The target is an HPt domain-containing protein from Bacteroidota.

Target sequence: MHHSPDALAGFSLYLKGKVSDSIKSALDSWGLVVYSGDSFQEDVHYDLVIEKDQIPMKDSDSIFQFLSDNFPPVPAVRADEKAINLLYKDMPELILEVNTLAKASLQEDLEVLRSANDLDVTASILHKMKTTLAHIGYIGLQSEVVAWERIWKHGQGQSSRFENWTDHKDSLLSRISAVEELL

Starting minibinder sequence: RRRRRRRRRRRPRRRLASALKDFRKLRRRGEARDDGDTPELRAAAEEFWDALSEYVDAVAEEA

Predicted starting complex, target first:
Amino acid sequence: MHHSPDALAGFSLYLKGKVSDSIKSALDSWGLVVYSGDSFQEDVHYDLVIEKDQIPMKDSDSIFQFLSDNFPPVPAVRADEKAINLLYKDMPELILEVNTLAKASLQEDLEVLRSANDLDVTASILHKMKTTLAHIGYIGLQSEVVAWERIWKHGQGQSSRFENWTDHKDSLLSRISAVEELL
Amino acid sequence: RRRRRRRRRRRPRRRLASALKDFRKLRRRGEARDDGDTPELRAAAEEFWDALSEYVDAVAEEA
Repeated sequence: MHHSPDALAGFSLYLKGKVSDSIKSALDSWGLVVYSGDSFQEDVHYDLVIEKDQIPMKDSDSIFQFLSDNFPPVPAVRADEKAINLLYKDMPELILEVNTLAKASLQEDLEVLRSANDLDVTASILHKMKTTLAHIGYIGLQSEVVAWERIWKHGQGQSSRFENWTDHKDSLLSRISAVEELL
Repeated sequence: RRRRRRRRRRRPRRRLASALKDFRKLRRRGEARDDGDTPELRAAAEEFWDALSEYVDAVAEEA
């Protein structure tokens, strides 16, 4: 079975141990934010933490079903501190200005998006938001926004998470609004 | 390899530093005058955002 490229977009997974390149490629293809490495970061929120020996099967369908069954219904909202550090290590003084502009941009975009009925307007605003979310390190939310934009540009996905914008809009916007309020 | 990476980031970094300086100057001016929505400030904010995007792309390409 071939799963949608964005079916797990937004979820964060910490995977302890090494997996084959084919398993890693499958995880990446589903839009997951996958973390692995030598040390677990206790102050970072992950939607799921697993050991490689907990992966029940060798094929991608079994792995996908296991992950789908064990992730929470909705990805947690969090900033990726590694991403932020990578972006701003050479100019950390930027962070204040970036947060200021990101807050204003998200506030304006949310106002437009809450009342938007036009798909072209919606897609345009989500395109702006994905850039803003990337600049402030909200990689999971950015991935969800990219998933919606991609479906509208390239056709419908096979995931229930990205089938009906009207049913999912309020959840996504509420989580983006929470980010705006924290800035 | 290293020389190539430094040249790729050099222009975006300079652009970003200049845009940051201009944006800070105009933002402080608006705060002092209680007039935080001028065409000059909007233009400076837009340039800062554009320069940031170019810089972020350069950093991501290195990773």

All structures and binding outcomes here come from computation, and none has been measured.

Q: Were the binder to carry F23M/F48W, how would it fare against the reference, meaning the best design so far?

A: Likely far worse. The binder's F23 (helix 1) and F48 (helix 2) both lie against target E97 and L101, and F48 also reaches L94 and V98. The mutant has no reliable pose. Flexible methionine and bulky tryptophan may fit this largely nonpolar surface poorly, though either could be responsible.

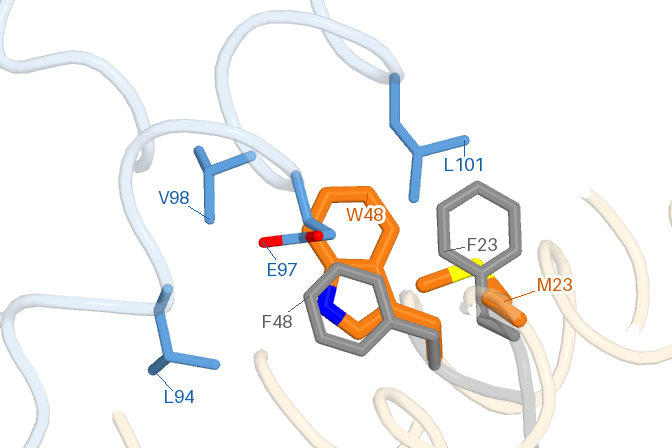
F48W and F23M, laid onto the earlier design's pose near target L94, E97, V98 and L101, with old side chains gray, new ones orange and target residues blue. Dashes in these pictures mark polar contacts in a single prediction; the text follows the consensus of the predictions, so the two can differ.

Q: How does R9D/L16Y change binding?

A: It is predicted to erode binding severely. In helix 1, R9 forms a salt bridge with target D90, and L16 rests on target M91 and L94. Aspartate could turn that attraction into repulsion and tyrosine could crowd the patch, but the model yields no dependable complex to inspect.

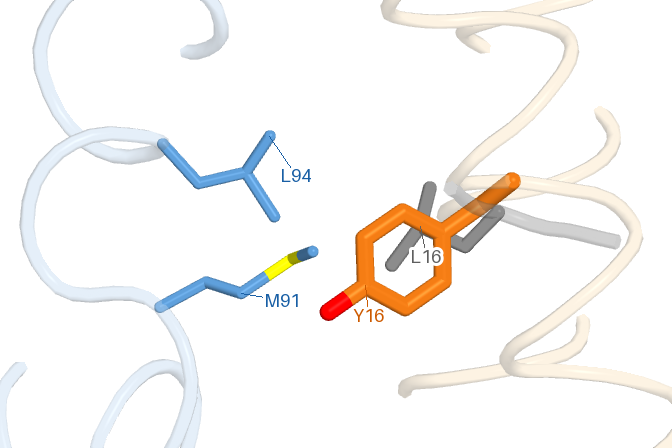
L16Y beside target M91 and L94.

Q: True or false: the R13Q mutant binds less tightly than the reference.

A: False; predicted binding is roughly equal. R13, in helix 1, leans on target M91, whereas glutamine only grazes D90 and M91. Arginine's length and charge seem dispensable here. The reference stays.

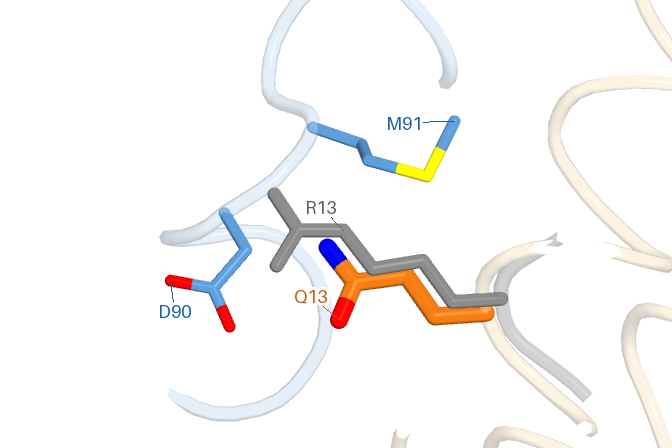
R13Q beside target D90 and M91.

Q: Should L20I/Y55A go into an affinity-maturation round?

A: No; it is expected to undermine binding badly. L20, in helix 1, sits against target L94 and E97, while Y55, in helix 2, brushes target L87 and D90. The mutant finds no convincing placement. Isoleucine's branching near the backbone or the missing tyrosine ring might explain this.

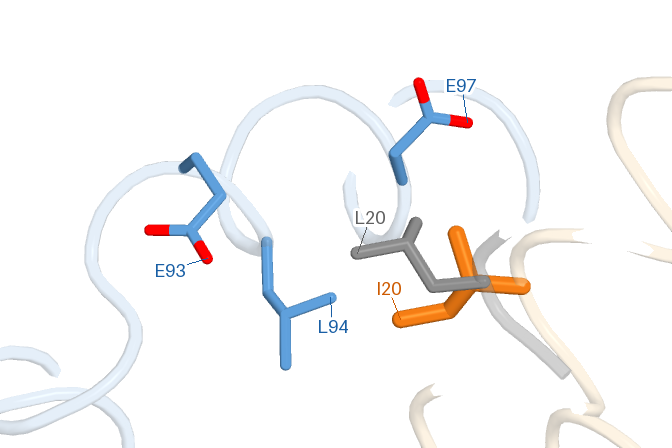
L20I beside target E93, L94 and E97.

Q: Does F23Y/L52A compromise binding?

A: Yes, modelled binding is compromised. Tyrosine adds a hydroxyl to the ring facing target E97 and L101, and alanine removes a helix 2 side chain that meets target V98 and H135. Shortening L52 may leave a hollow, but the pose is too uncertain to tell.

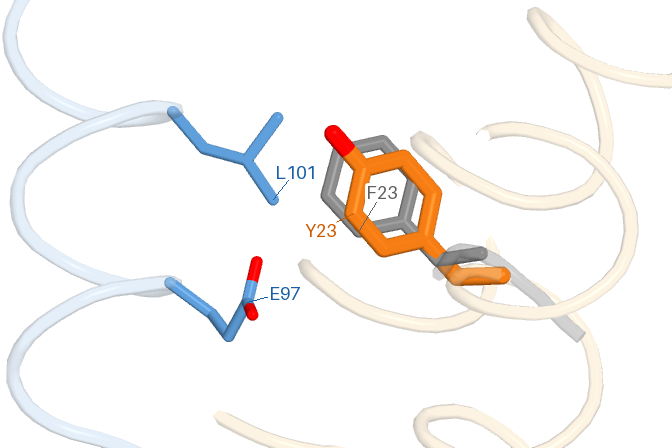
F23Y beside target E97 and L101.

Q: What is the expected outcome of F23Y/V56F?

A: Likely improved, and this mutant becomes the reference. In helix 2, V56 meets target L87, while the larger F56 spans L87, Y88 and H135. Y23 holds target L101 but lets go of E97. Binder Y55 gains a hydrogen bond to target D90 and packing against M91, although L16, L20 and R24 give up some contacts. The wider reach of F56 is a plausible cause, but its effect is not separated from that of Y23.

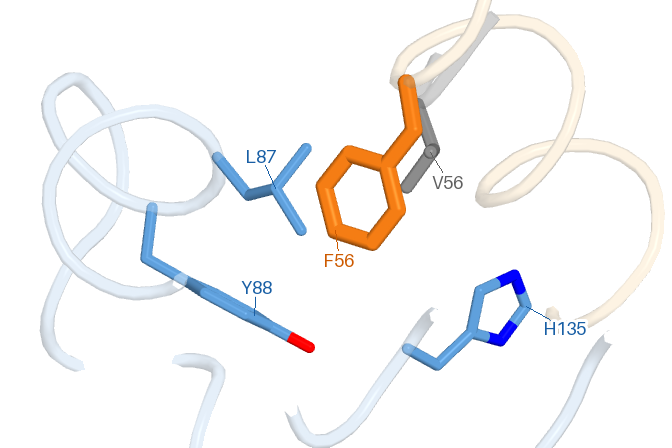
V56F beside target L87, Y88 and H135.

Q: How would a binder carrying W49Y/F56Y fare?

A: Likely far worse than the reference. W49, in helix 2, covers target V98, L101, A102, T132 and H135, and F56 covers L87, Y88 and H135. With tyrosine at both, no trustworthy pose emerges. A smaller ring at 49 could lose coverage, and a hydroxyl at 56 could be buried without a partner.

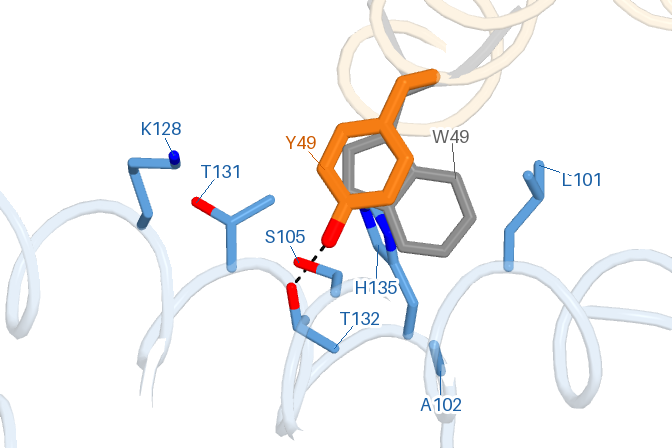
W49Y among target L101, A102, S105, K128, T131, T132 and H135.

Q: What does R42Y/F48L do to binding?

A: It erodes predicted binding. R42, in helix 2, only skims target E108, and tyrosine there makes no lasting contact. F48 bridges target L94 and L101, but leucine keeps only L101. Binder L52 picks up L94, apparently without making up for the changes.

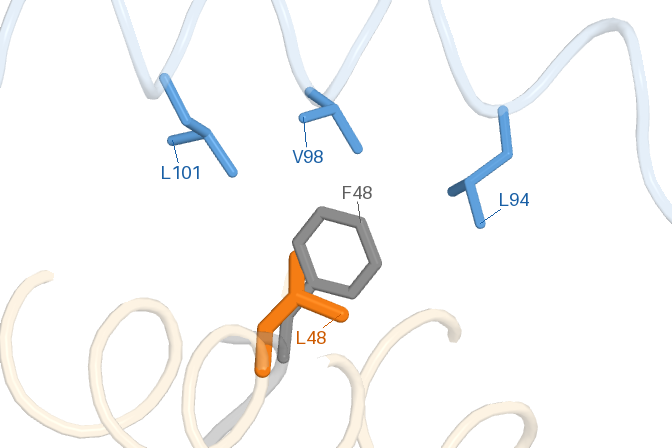
F48L beside target L94, V98 and L101.

Q: True or false: the L52A mutant binds less tightly than the reference.

A: False; it is predicted to bind far more tightly, and it is the new reference. Alanine gives up leucine's contacts with target V98 and H135. Yet binder L16 regains target L94, and L20 and Y23 regain E97, while the L20–L94, W49–V98 and Y55–D90 contacts lapse. L52A was also part of an unfavorable mutant, when position 56 held valine. With the larger F56 a helical turn away, leucine may have become an obstacle to close seating.

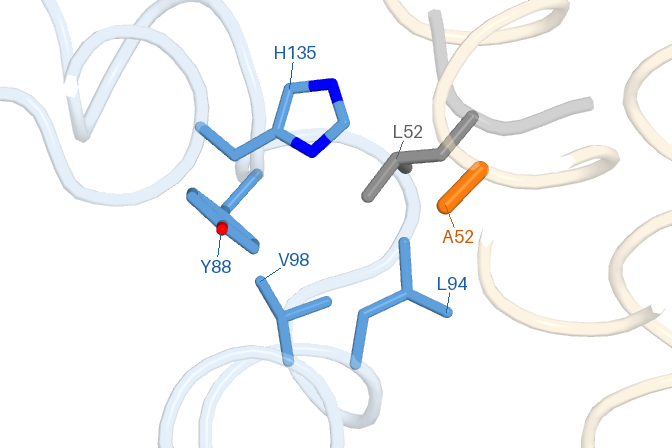
L52A among target Y88, L94, V98 and H135.

Q: Does W49V/V59L belong in an affinity-maturation round?

A: No; it seems to undermine binding in the model. Where W49 covers target L101, A102, T132 and H135, valine hardly reaches L101 and H135. Late in helix 2, V59L trades target L86 for L87. Binder R24, F56 and A63 also lose contacts. The missing tryptophan surface is the likeliest cause, though V59L may contribute.

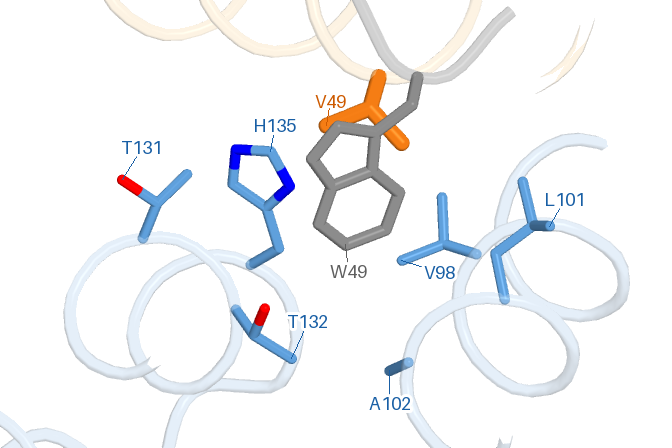
W49V among target V98, L101, A102, T131, T132 and H135.

Q: Is binding compromised by L16V/S53T?

A: No; the prediction is stronger binding, so both substitutions pass into the reference. V16 keeps leucine's contacts with target M91 and L94 using less bulk. In helix 2, T53 retains serine's hydrogen bond to target H135 and also packs against it, presumably through its extra methyl group. Binder L20 adds a contact with target E93. Either substitution could account for the gain.

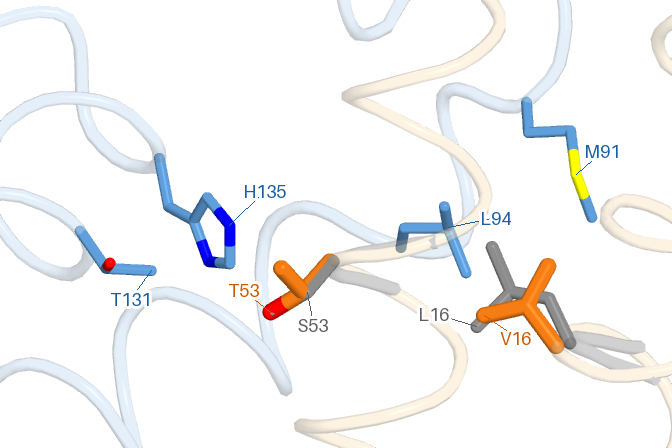
L16V and S53T with target M91, L94, T131 and H135.

Q: What binding outcome is expected for Y23S?

A: Likely greatly impaired. Y23 lies across target E97 and L101, and with serine the binder has no well-defined position. Serine offers a hydroxyl but no ring, which suggests that the broad packing surface is what matters.

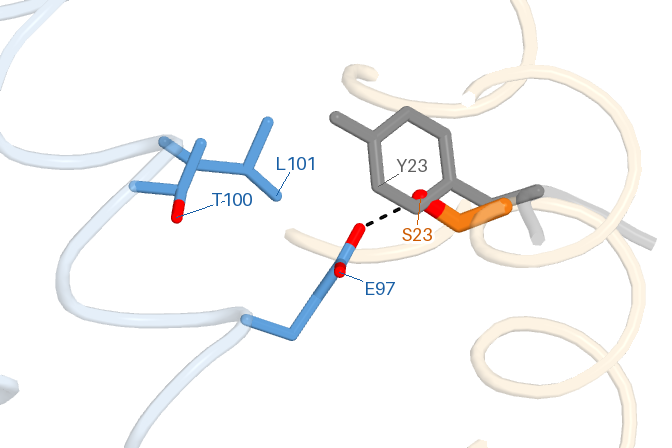
Y23S beside target E97, T100 and L101.

Q: Were the binder to carry A17R/R27E, how would it compare?

A: Likely on par with the reference, which is kept. In helix 1, A17 scarcely touches target M91, while arginine packs against it. R27 only brushes target E97 and T100, and glutamate puts a like charge near E97. Binder R13 loses a hydrogen bond to the backbone of target D90. These effects may be small, or may cancel.

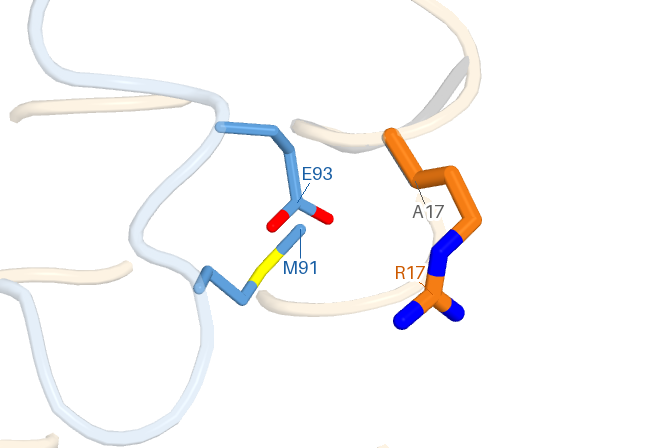
A17R beside target M91 and E93.

Q: How does L20K/F48Y affect binding?

A: It weakens computed binding, and the binder shifts. L20 rests on target E93 and E97; lysine instead meets L94, forms a salt bridge with D90 and hydrogen-bonds to the L87 backbone. Y48 keeps target L94 and V98 and gains Y88, but leaves E97 and L101. Binder Y23 finds new partners, while R9 and R13 lose their hold on target D90 and M91. The new contacts apparently fail to repay those displaced.

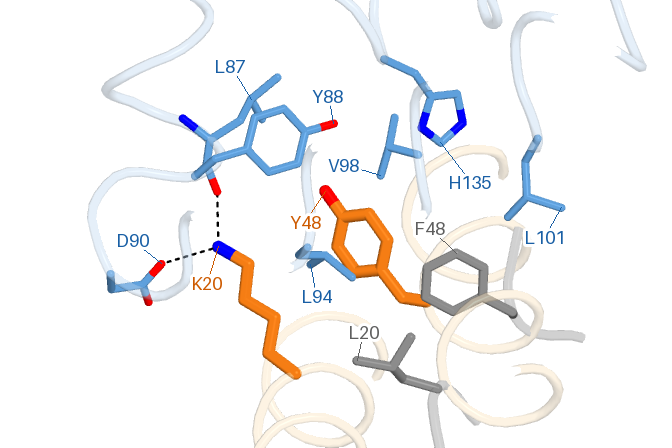
F48Y and L20K among target L87, Y88, D90, L94, V98, L101 and H135.

Q: True or false: the L20Y/Y55F mutant binds less tightly than the reference.

A: True, it is predicted to bind much less tightly. L20 adjoins target E93 and E97, and Y55 now lies on target M91 and L94. The mutant cannot be placed with confidence. A ring may be too large at 20, or the hydroxyl at 55 may matter, though packing alone does not explain why it would.

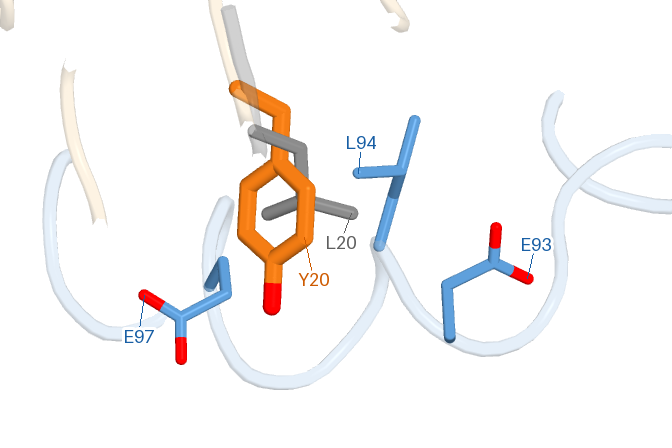
L20Y beside target E93, L94 and E97.

Q: Should F48N go forward for affinity maturation?

A: No; modelled binding falls sharply. F48 nestles among target L94, E97, V98 and L101, and asparagine leaves no credible pose. A small polar amide is probably a poor substitute for a ring on this greasy patch. Mutants with tryptophan, leucine or tyrosine here also fell behind, though each carried another substitution.

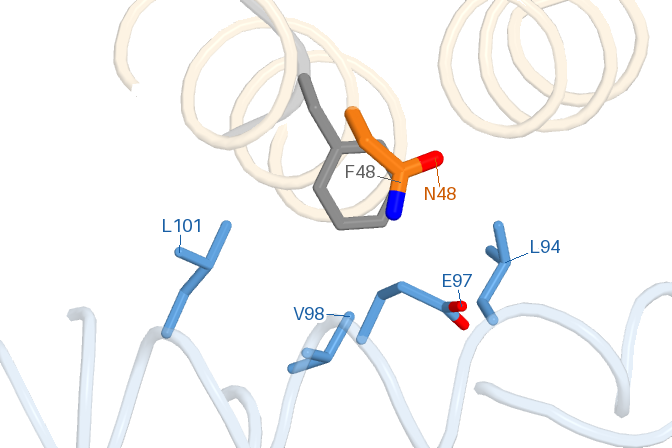
F48N, laid onto the earlier design's pose near target L94, E97, V98 and L101.

Q: Does V16W/V59L compromise binding?

A: Yes, heavily, according to the prediction. V16 fits against target M91 and L94, and V59 against target L86. With both enlarged, the pose becomes unreliable. Tryptophan may overfill position 16, echoing the mutant with tyrosine there, but V59L has also appeared only in unfavorable pairs.

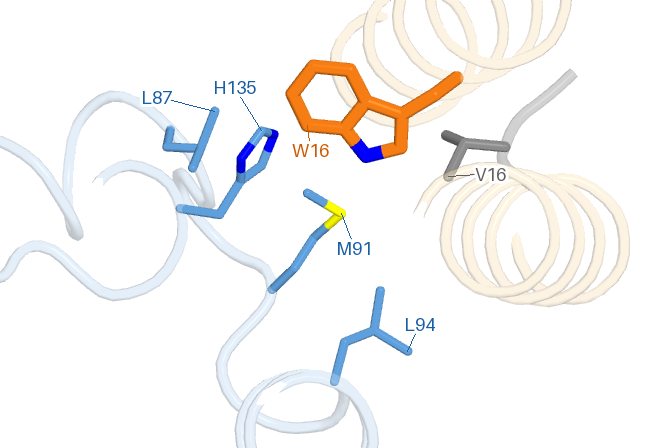
V16W among target L87, M91, L94 and H135.

The best design overall carries L16V/F23Y/L52A/S53T/V56F. It has a confidently modelled interface and is predicted to bind far better than the starting design.

Final sequence: RRRRRRRRRRRPRRRVASALKDYRKLRRRGEARDDGDTPELRAAAEEFWDAATEYFDAVAEEA

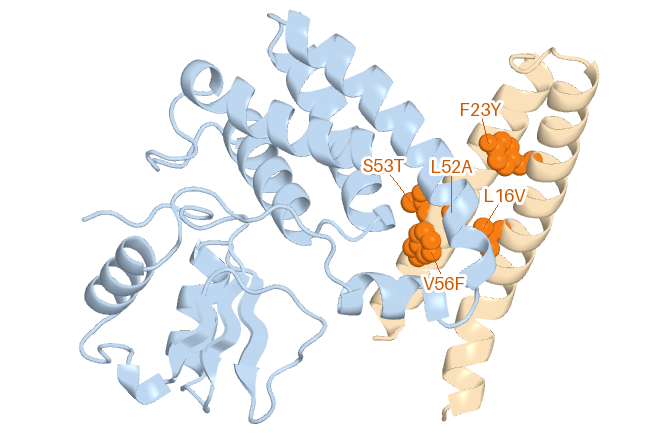
The whole final complex, with the target pale blue, the binder pale orange and side chains that differ from the start as orange spheres.

For this target, the predictions favor aromatic coverage of a largely nonpolar helical surface. The binder's F48 covers target L94, V98 and L101, W49 reaches from L101 and A102 to T132 and H135, and Y23 lies on E97 and L101. F56 extends the coverage to target L87 and Y88, and Y55 to M91.

Around those rings, the predictions favor modest side chains: alanine at 52 when F56 is present, valine or leucine at 16, leucine at 20, valine at 59, and threonine at 53 to hydrogen-bond with target H135. At the edge, binder R9 and R24 pair with the target's acidic D90 and E97, while positions 13, 17 and 27 appear more tolerant.

The clearest things to avoid are small polar residues at 23 and 48. On the less certain evidence of paired substitutions, the predictions also disfavor bulky rings at 16 or 20, a smaller residue at 49 and a negative charge at 9.